Biochemist: The target is the plasmid stabilization system protein from Shewanella: MSVVKLEYTKTFEDTVNSAISHYSQWNEEIAVIERIEAVIDAFEVSVMQNPLSHSLCQELVELGVTQVRHAIKEDFRILYEVSYVSGEVLITVLLFLSQRQSIQNQLINHCLVYK

The starting antibody Fv, numbered sequentially along each chain, is: VH: EVQLQQSGPELVQPGASVKISCKTSGYRSFLKVIHWVKQSHGKSLEWIGGIGKQKGLASYKQSFKDKATLTVDKSSSTAYMELNSLTSEDSAVYYCATIAPKYWGQGTLVTVSA VL: DILLTQSPAILSVSPGERVSFSCRASQSVGDYLHWFQQRINGSPRLLIEYGSKLKSGIPSRFSGSGSGTDFTLTINSVESEDIADYYCQQNLRDVRTFGSGTKLEIK

Co-folded model of the target and the binder:
């Protein structure tokens, strides 16, 4: 089987931290962090088994970006892409969003040029 | 892999305080909730409380609210538990653990001399 | 607090036998129940998360089942290295609780 590796971008970390800060206004910080960690853990399990198991992010396809996939779990979505480097599969995890957040606004807010 | 390294064993007198450290390392270090668990000799595991790295806010089991104080030092990725007013009932191994306690420290033996 | 009741307190079996560990919650925890192994002088080790998900690196002879209030950990064919205490733990609520444990002994 091919080696599958995960990398988390700084932008992903920032969006996770933003989500933690946002939901901690109404919830215990520990509960928020653990819920988000559980979502990320479930994502990792699924993509480590099959990197292509989640569909392309249609909102980004409509903007001409055709390599970004999204995993939807509970009220969150995780945007990522799959690349192939030296015979390995690399998963680059780009954004952590609530389902209420606009993907376009989040790209602007975080000044994303992830390449 | 997340790794947790705890401070060494402590021998203390009744009425004293002890502060145990737990240093974390590994990927996703930005997501750290540190849980503390007590295990008295021959007994089950008992959750004491947990603390989040972001705001340093702690949550405690009610029976430990006046016994334990949880803190974090973000810059060193180290969490601390201080136990006060020690009695023989506080003699135990104390563990730190992360994330739905998926990863555990090696344990810190605290012995309160009679 | 959600009480977790484990039974029996001690299981004594021969190598190769199938064993099951029971954990009952005082109220539903959905599938937020996890199983740990603790060998003598060791730290707890996660075996099963979310009722039935085998953690990577754990031998396939371990399995978990159940949801809500009744959960079971099973070792299909017990090996001598499985001598340990086994605990269930719930994290549905902020206050985590552990079961009292089941000691596995090999005859």

Structural biologist: All structures and binding effects here are predicted by computation, not measured.

Biochemist: What comes of lysine in place of VH Gly50, which grazes target Ile30, and methionine in place of VL Arg96, salt-bridged to target Glu34?

Structural biologist: The pair is predicted to weaken binding, and no reliable complex emerges. Crowding by lysine or losing the bridge could be responsible.

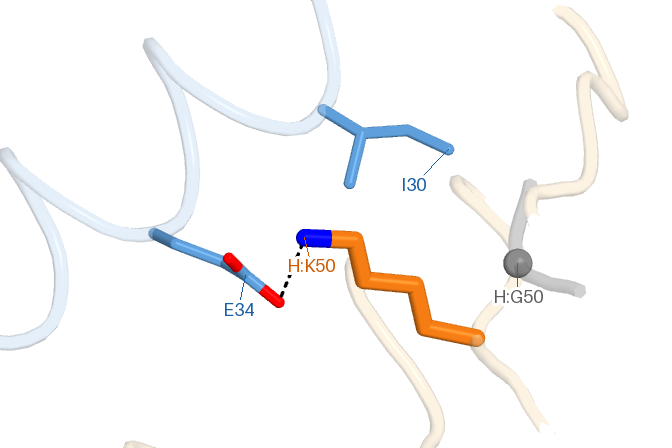
VH Lys50 replacing glycine near target Ile30 and Glu34, with old side chains gray, new ones orange and target residues blue. In every panel, a dashed line is a polar contact in that particular model; the text follows the consensus of the predictions, so the two can differ.

Biochemist: Next come threonine in place of VH Arg28, asparagine in place of VH Ser29 and isoleucine in place of VH Phe30. Arg28 touches target Tyr8 and bridges to Asp41 and Glu44, Ser29 has no steady partner, and Phe30 meets target Phe12, Glu13 and Val16.

Structural biologist: A predicted gain, making this the template, the running best. Thr28 hydrogen-bonds to target Glu44, Asn29 to the backbone of target Glu37, and Ile30 adds target Tyr8 to phenylalanine's contacts. The loop may fit better, though no mutation can be credited alone.

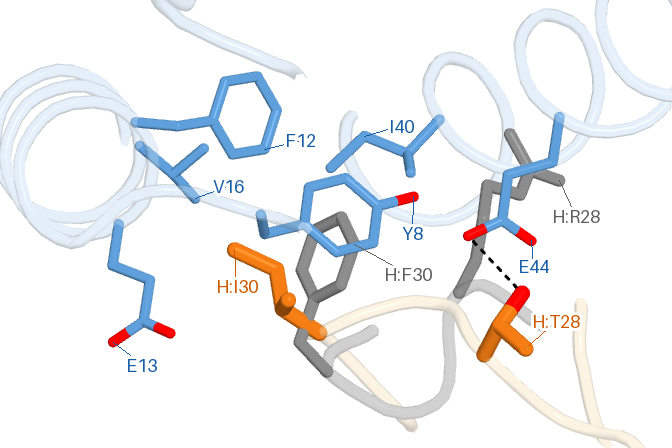
VH Ile30 and Thr28, overlaid with the old residues, near target Tyr8, Phe12 and Glu44.

Biochemist: What about aspartate in place of VH His35, leucine in place of VH Gly50 and isoleucine in place of VL Tyr32? The originals respectively hydrogen-bond to target Glu34, graze Ile30 and touch Arg35.

Structural biologist: A large predicted loss, without a dependable structure. Aspartate beside target Glu34 could be repelled, but it is only one suspect.

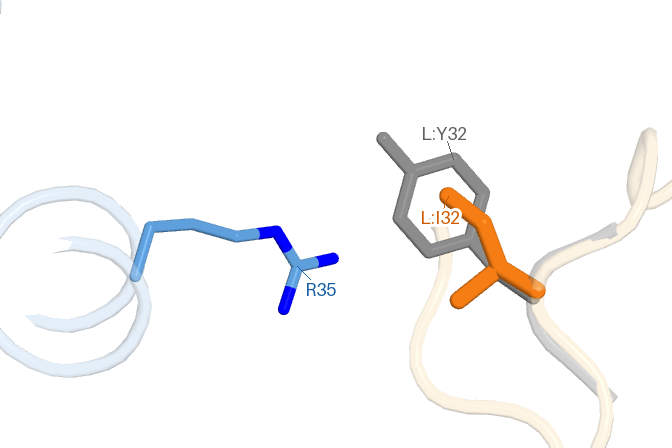
VL Ile32 overlaid on the template's pose near target Arg35.

Biochemist: And valine in place of VH Leu31, with serine in place of VL Asp94? Leu31 touches target Val16, Ile20, Ile33, Ile36, Glu37 and Ile40; Asp94 lies against target Glu28.

Structural biologist: These are expected to help, and they enter the template. Val31 keeps only target Ile33 and Glu37, while Ser94 hydrogen-bonds to target Glu34. Relieving repulsion between acids may outweigh the reduced packing.

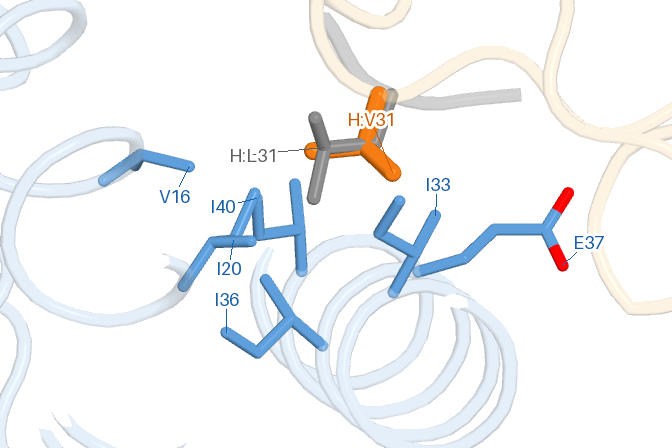
VH Val31 replacing leucine near target Ile33 and Glu37.

Biochemist: Take arginine in place of VH Ser59 and leucine in place of VL Tyr50. Ser59 touches target Ile30 and hydrogen-bonds to Glu34; Tyr50 covers target Val45 and hydrogen-bonds to Asp41 and the Ala42 backbone.

Structural biologist: The design is predicted to be deleterious. Arg59 still touches target Ile30, and Leu50 target Ala42 and Val45, but those hydrogen bonds disappear, probably explaining the loss.

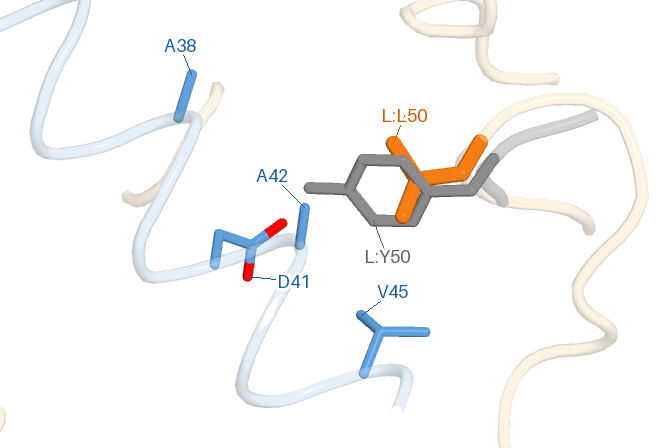
VL Leu50 replacing tyrosine near target Asp41, Ala42 and Val45.

Biochemist: How about threonine in place of VH Ala58, which just brushes target Ile30?

Structural biologist: It is expected to hurt. Threonine is equally peripheral, and contacts elsewhere both form and break, leaving no clear explanation.

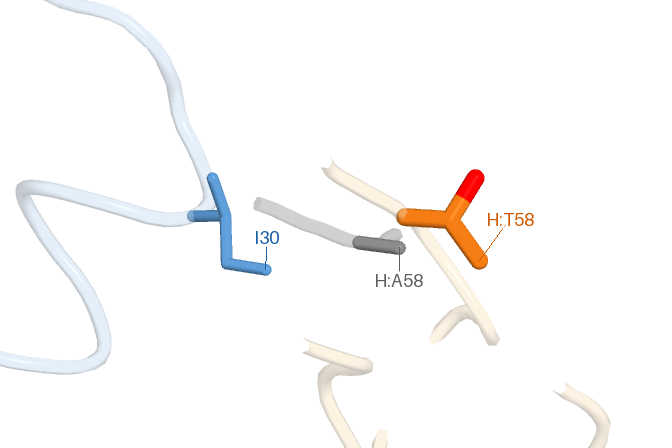
VH Thr58 replacing alanine near target Ile30.

Biochemist: Consider aspartate in place of VH Tyr27, asparagine in place of VH Leu57 and aspartate in place of VL Tyr50. The tyrosines hydrogen-bond to target Glu37 and Asp41 respectively; Leu57 rests against target Glu29 and Ile30.

Structural biologist: Binding is predicted to weaken sharply, and the placement becomes uncertain. Both aspartates would face acids, so repulsion is plausible.

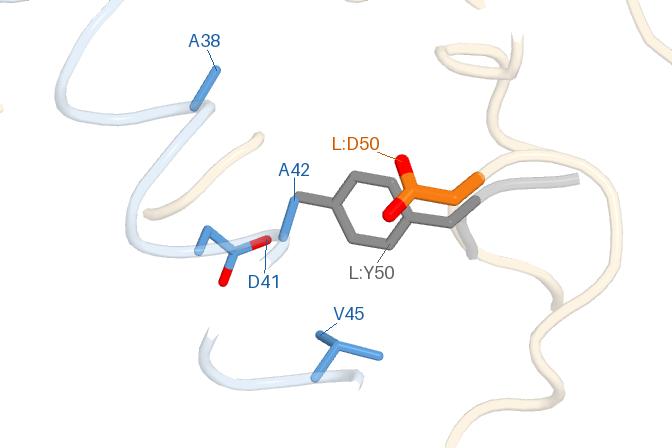
VL Asp50 overlaid on the template's pose near target Asp41 and Val45.

Biochemist: What does phenylalanine in place of VL Asn91 do, where asparagine hardly reaches target Ala38?

Structural biologist: It is predicted to be neutral, so the template stands. The ring contacts target Ala38, perhaps offset by lost VH hydrogen bonds to target Glu34 and Glu37.

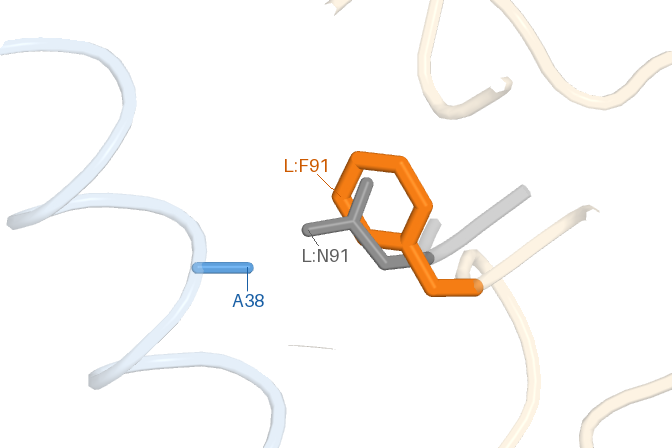
VL Phe91 replacing asparagine near target Ala38.

Biochemist: Then there is tyrosine in place of VH Ala100, which skims target Glu37, with aspartate in place of VH Lys102, salt-bridged to target Asp41.

Structural biologist: The predicted loss is large, with no trustworthy complex. Charge reversal likely turns attraction into repulsion, and tyrosine may crowd the target's helix.

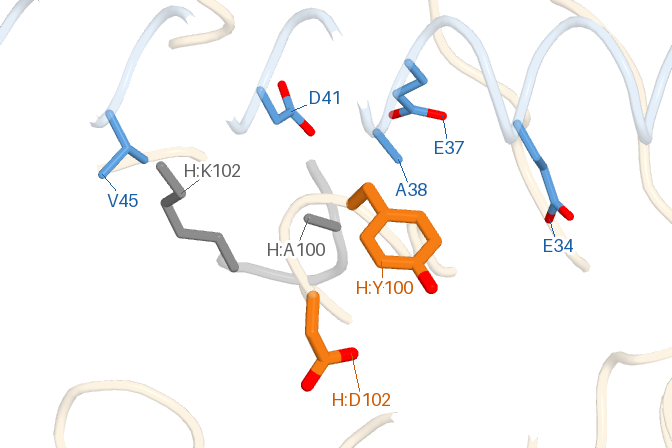
VH Tyr100 and Asp102 near target Glu37 and Asp41.

Biochemist: And leucine in place of VH Ile30, which touches target Tyr8, Phe12, Glu13 and Val16, plus aspartate in place of VL Arg93, which lacks a steady contact?

Structural biologist: Together they are predicted to weaken binding. Leu30 retains only target Tyr8, and Asp93 finds no partner. Isoleucine's branching may suit this patch better, though the added negative charge could also matter.

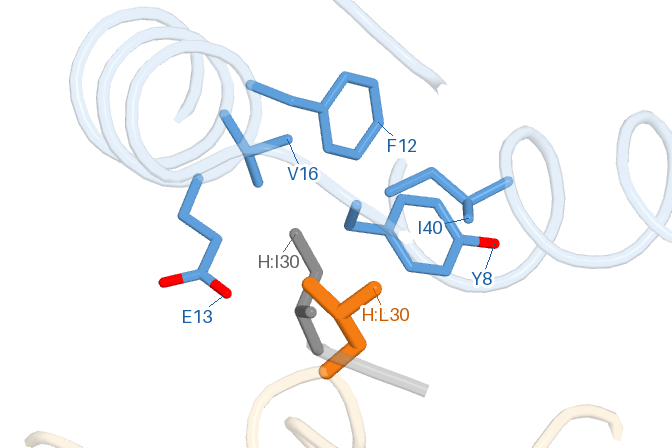
VH Leu30 replacing isoleucine near target Tyr8, Phe12 and Val16.

Biochemist: What about lysine in place of VH Val33, which sits against target Glu34 and Glu37?

Structural biologist: This is expected to hurt badly, and no convincing arrangement is found. Despite the neighboring acids, the site probably cannot bury a long, charged side chain.

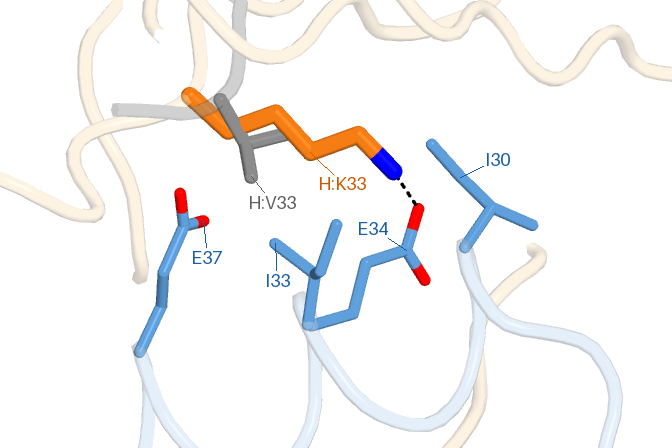
VH Lys33 replacing valine near target Glu34 and Glu37.

Biochemist: Now take leucine in place of that same VH Val33, glutamate in place of VH Leu57, beside target Glu29 and Ile30, and phenylalanine in place of VL Tyr50, hydrogen-bonded to target Asp41 and Ala42.

Structural biologist: A predicted loss. Leu33 additionally reaches target Ile30 and Ile33, but Glu57 faces target Glu29, and Phe50 lacks the hydrogen-bonding hydroxyl. Either drawback could outweigh the extra packing.

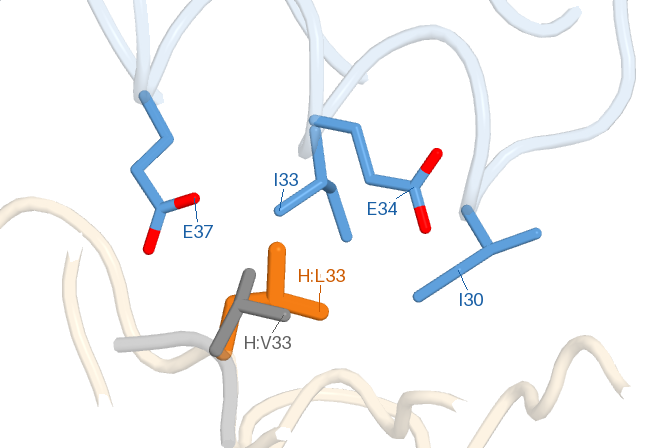
VH Leu33 replacing valine near target Ile30, Ile33, Glu34 and Glu37.

Biochemist: VH Ser59 and VL Ser94 both hydrogen-bond to target Glu34. What happens with threonine in place of Ser59 and proline in place of Ser94?

Structural biologist: The combination is predicted to be deleterious. Thr59 touches only target Ile30, and Pro94 brushes target Ala31 and Glu34. The missing hydrogen bonds probably count, although VL Arg96 gains a bridge to that glutamate.

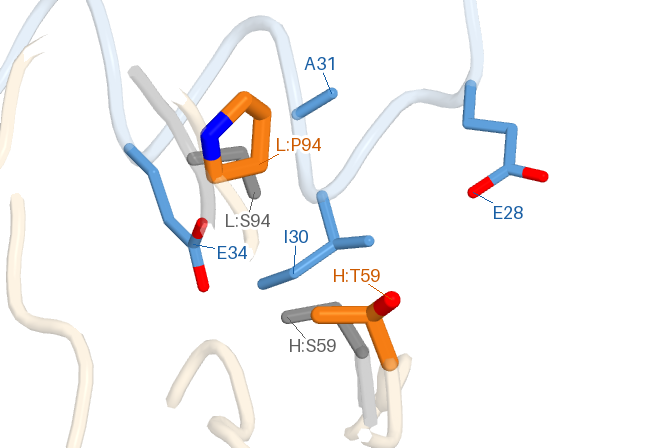
VH Thr59 and VL Pro94 near target Ile30, Ala31 and Glu34.

Biochemist: How about threonine in place of VH Val33, against target Glu34 and Glu37, with glutamine in place of VL Arg96, which bridges to Glu37 and hydrogen-bonds to the Glu34 backbone?

Structural biologist: The predicted effect is neutral, so neither is kept. The binder shifts, with Thr33 hydrogen-bonding to target Glu37 and Gln96 to target Glu34, perhaps compensating for the bridge.

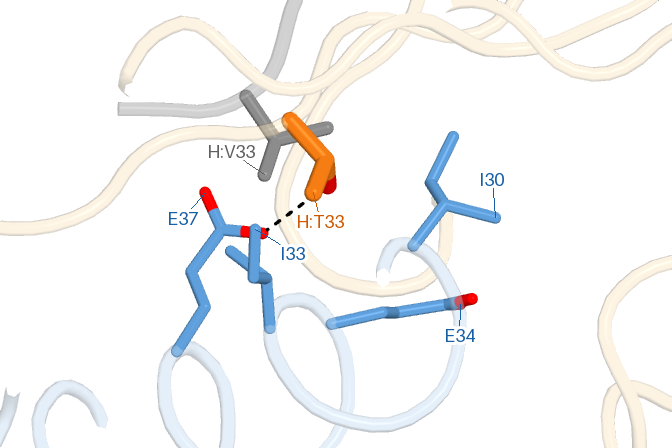
VH Thr33 replacing valine near target Glu34 and Glu37.

Biochemist: What about leucine in place of VH Gly50 alone, where glycine scarcely contacts target Ile30 and Glu34?

Structural biologist: It is predicted to strengthen binding and joins the template. Leucine nestles against both, probably filling a gap, and VL Asp31 gains a bridge to target Lys73. The earlier loss with this leucine may reflect its companion mutations or the different template.

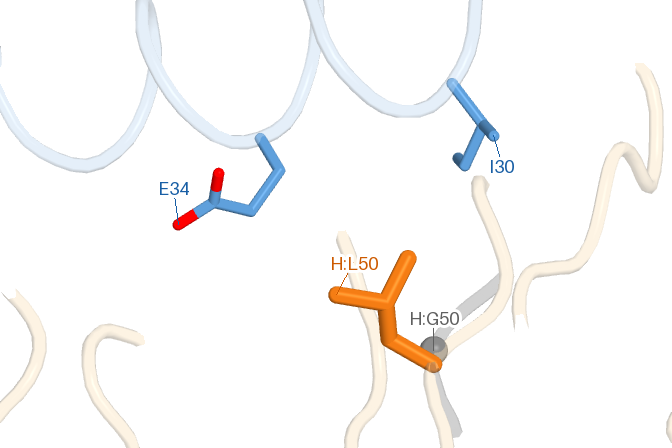
VH Leu50 replacing glycine near target Ile30 and Glu34.

Biochemist: And glutamine in place of VL Arg93, which lightly touches target Glu34 and Arg35?

Structural biologist: Predicted binding is essentially unchanged, and arginine stays. Glutamine only grazes target Arg35, suggesting a peripheral position.

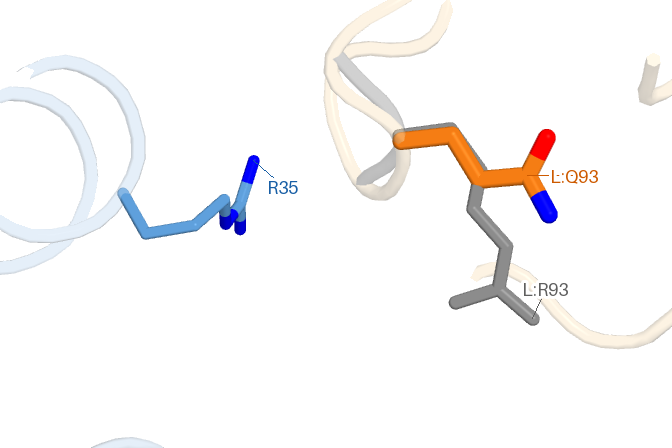
VL Gln93 replacing arginine near target Arg35.

Biochemist: Which design is best overall?

Structural biologist: The one carrying VH Thr28, Asn29, Ile30, Val31 and Leu50 with VL Ser94. It shows a large predicted gain over the start, with moderate confidence in its interface: VH: EVQLQQSGPELVQPGASVKISCKTSGYTNIVKVIHWVKQSHGKSLEWIGLIGKQKGLASYKQSFKDKATLTVDKSSSTAYMELNSLTSEDSAVYYCATIAPKYWGQGTLVTVSA VL: DILLTQSPAILSVSPGERVSFSCRASQSVGDYLHWFQQRINGSPRLLIEYGSKLKSGIPSRFSGSGSGTDFTLTINSVESEDIADYYCQQNLRSVRTFGSGTKLEIK

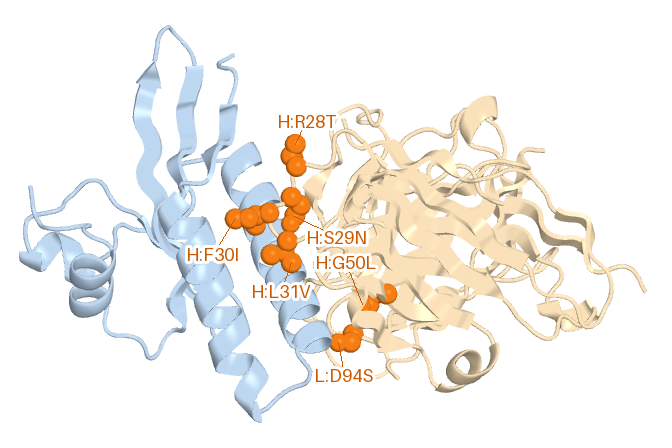
The final complex, target pale blue and binder pale orange, with side chains differing from the start as orange spheres.

Biochemist: What does this target want from a binder?

Structural biologist: The predictions favor hydrophobic side chains that fit closely: VH Ile30 on target Tyr8 and Phe12, VH Val31 on target Ile33, and VH Leu50 and Leu57 on target Ile30. VH position 33, against target Glu37, appears to suit small, uncharged valine or threonine.

Along the target's acidic helix, they favor hydrogen-bond donors and positive charges: VH Lys55 for Glu29, VL Ser94 and Arg96 for Glu34, and VH Lys102 and VL Tyr50 for Asp41. VL Asp31 and Tyr32 engage target Lys73 and Glu74. Since most mutations come in groups, individual roles remain inferences, but the predictions argue against placing acids opposite target acids, removing the VL Tyr50 hydroxyl or putting lysine at VH position 33.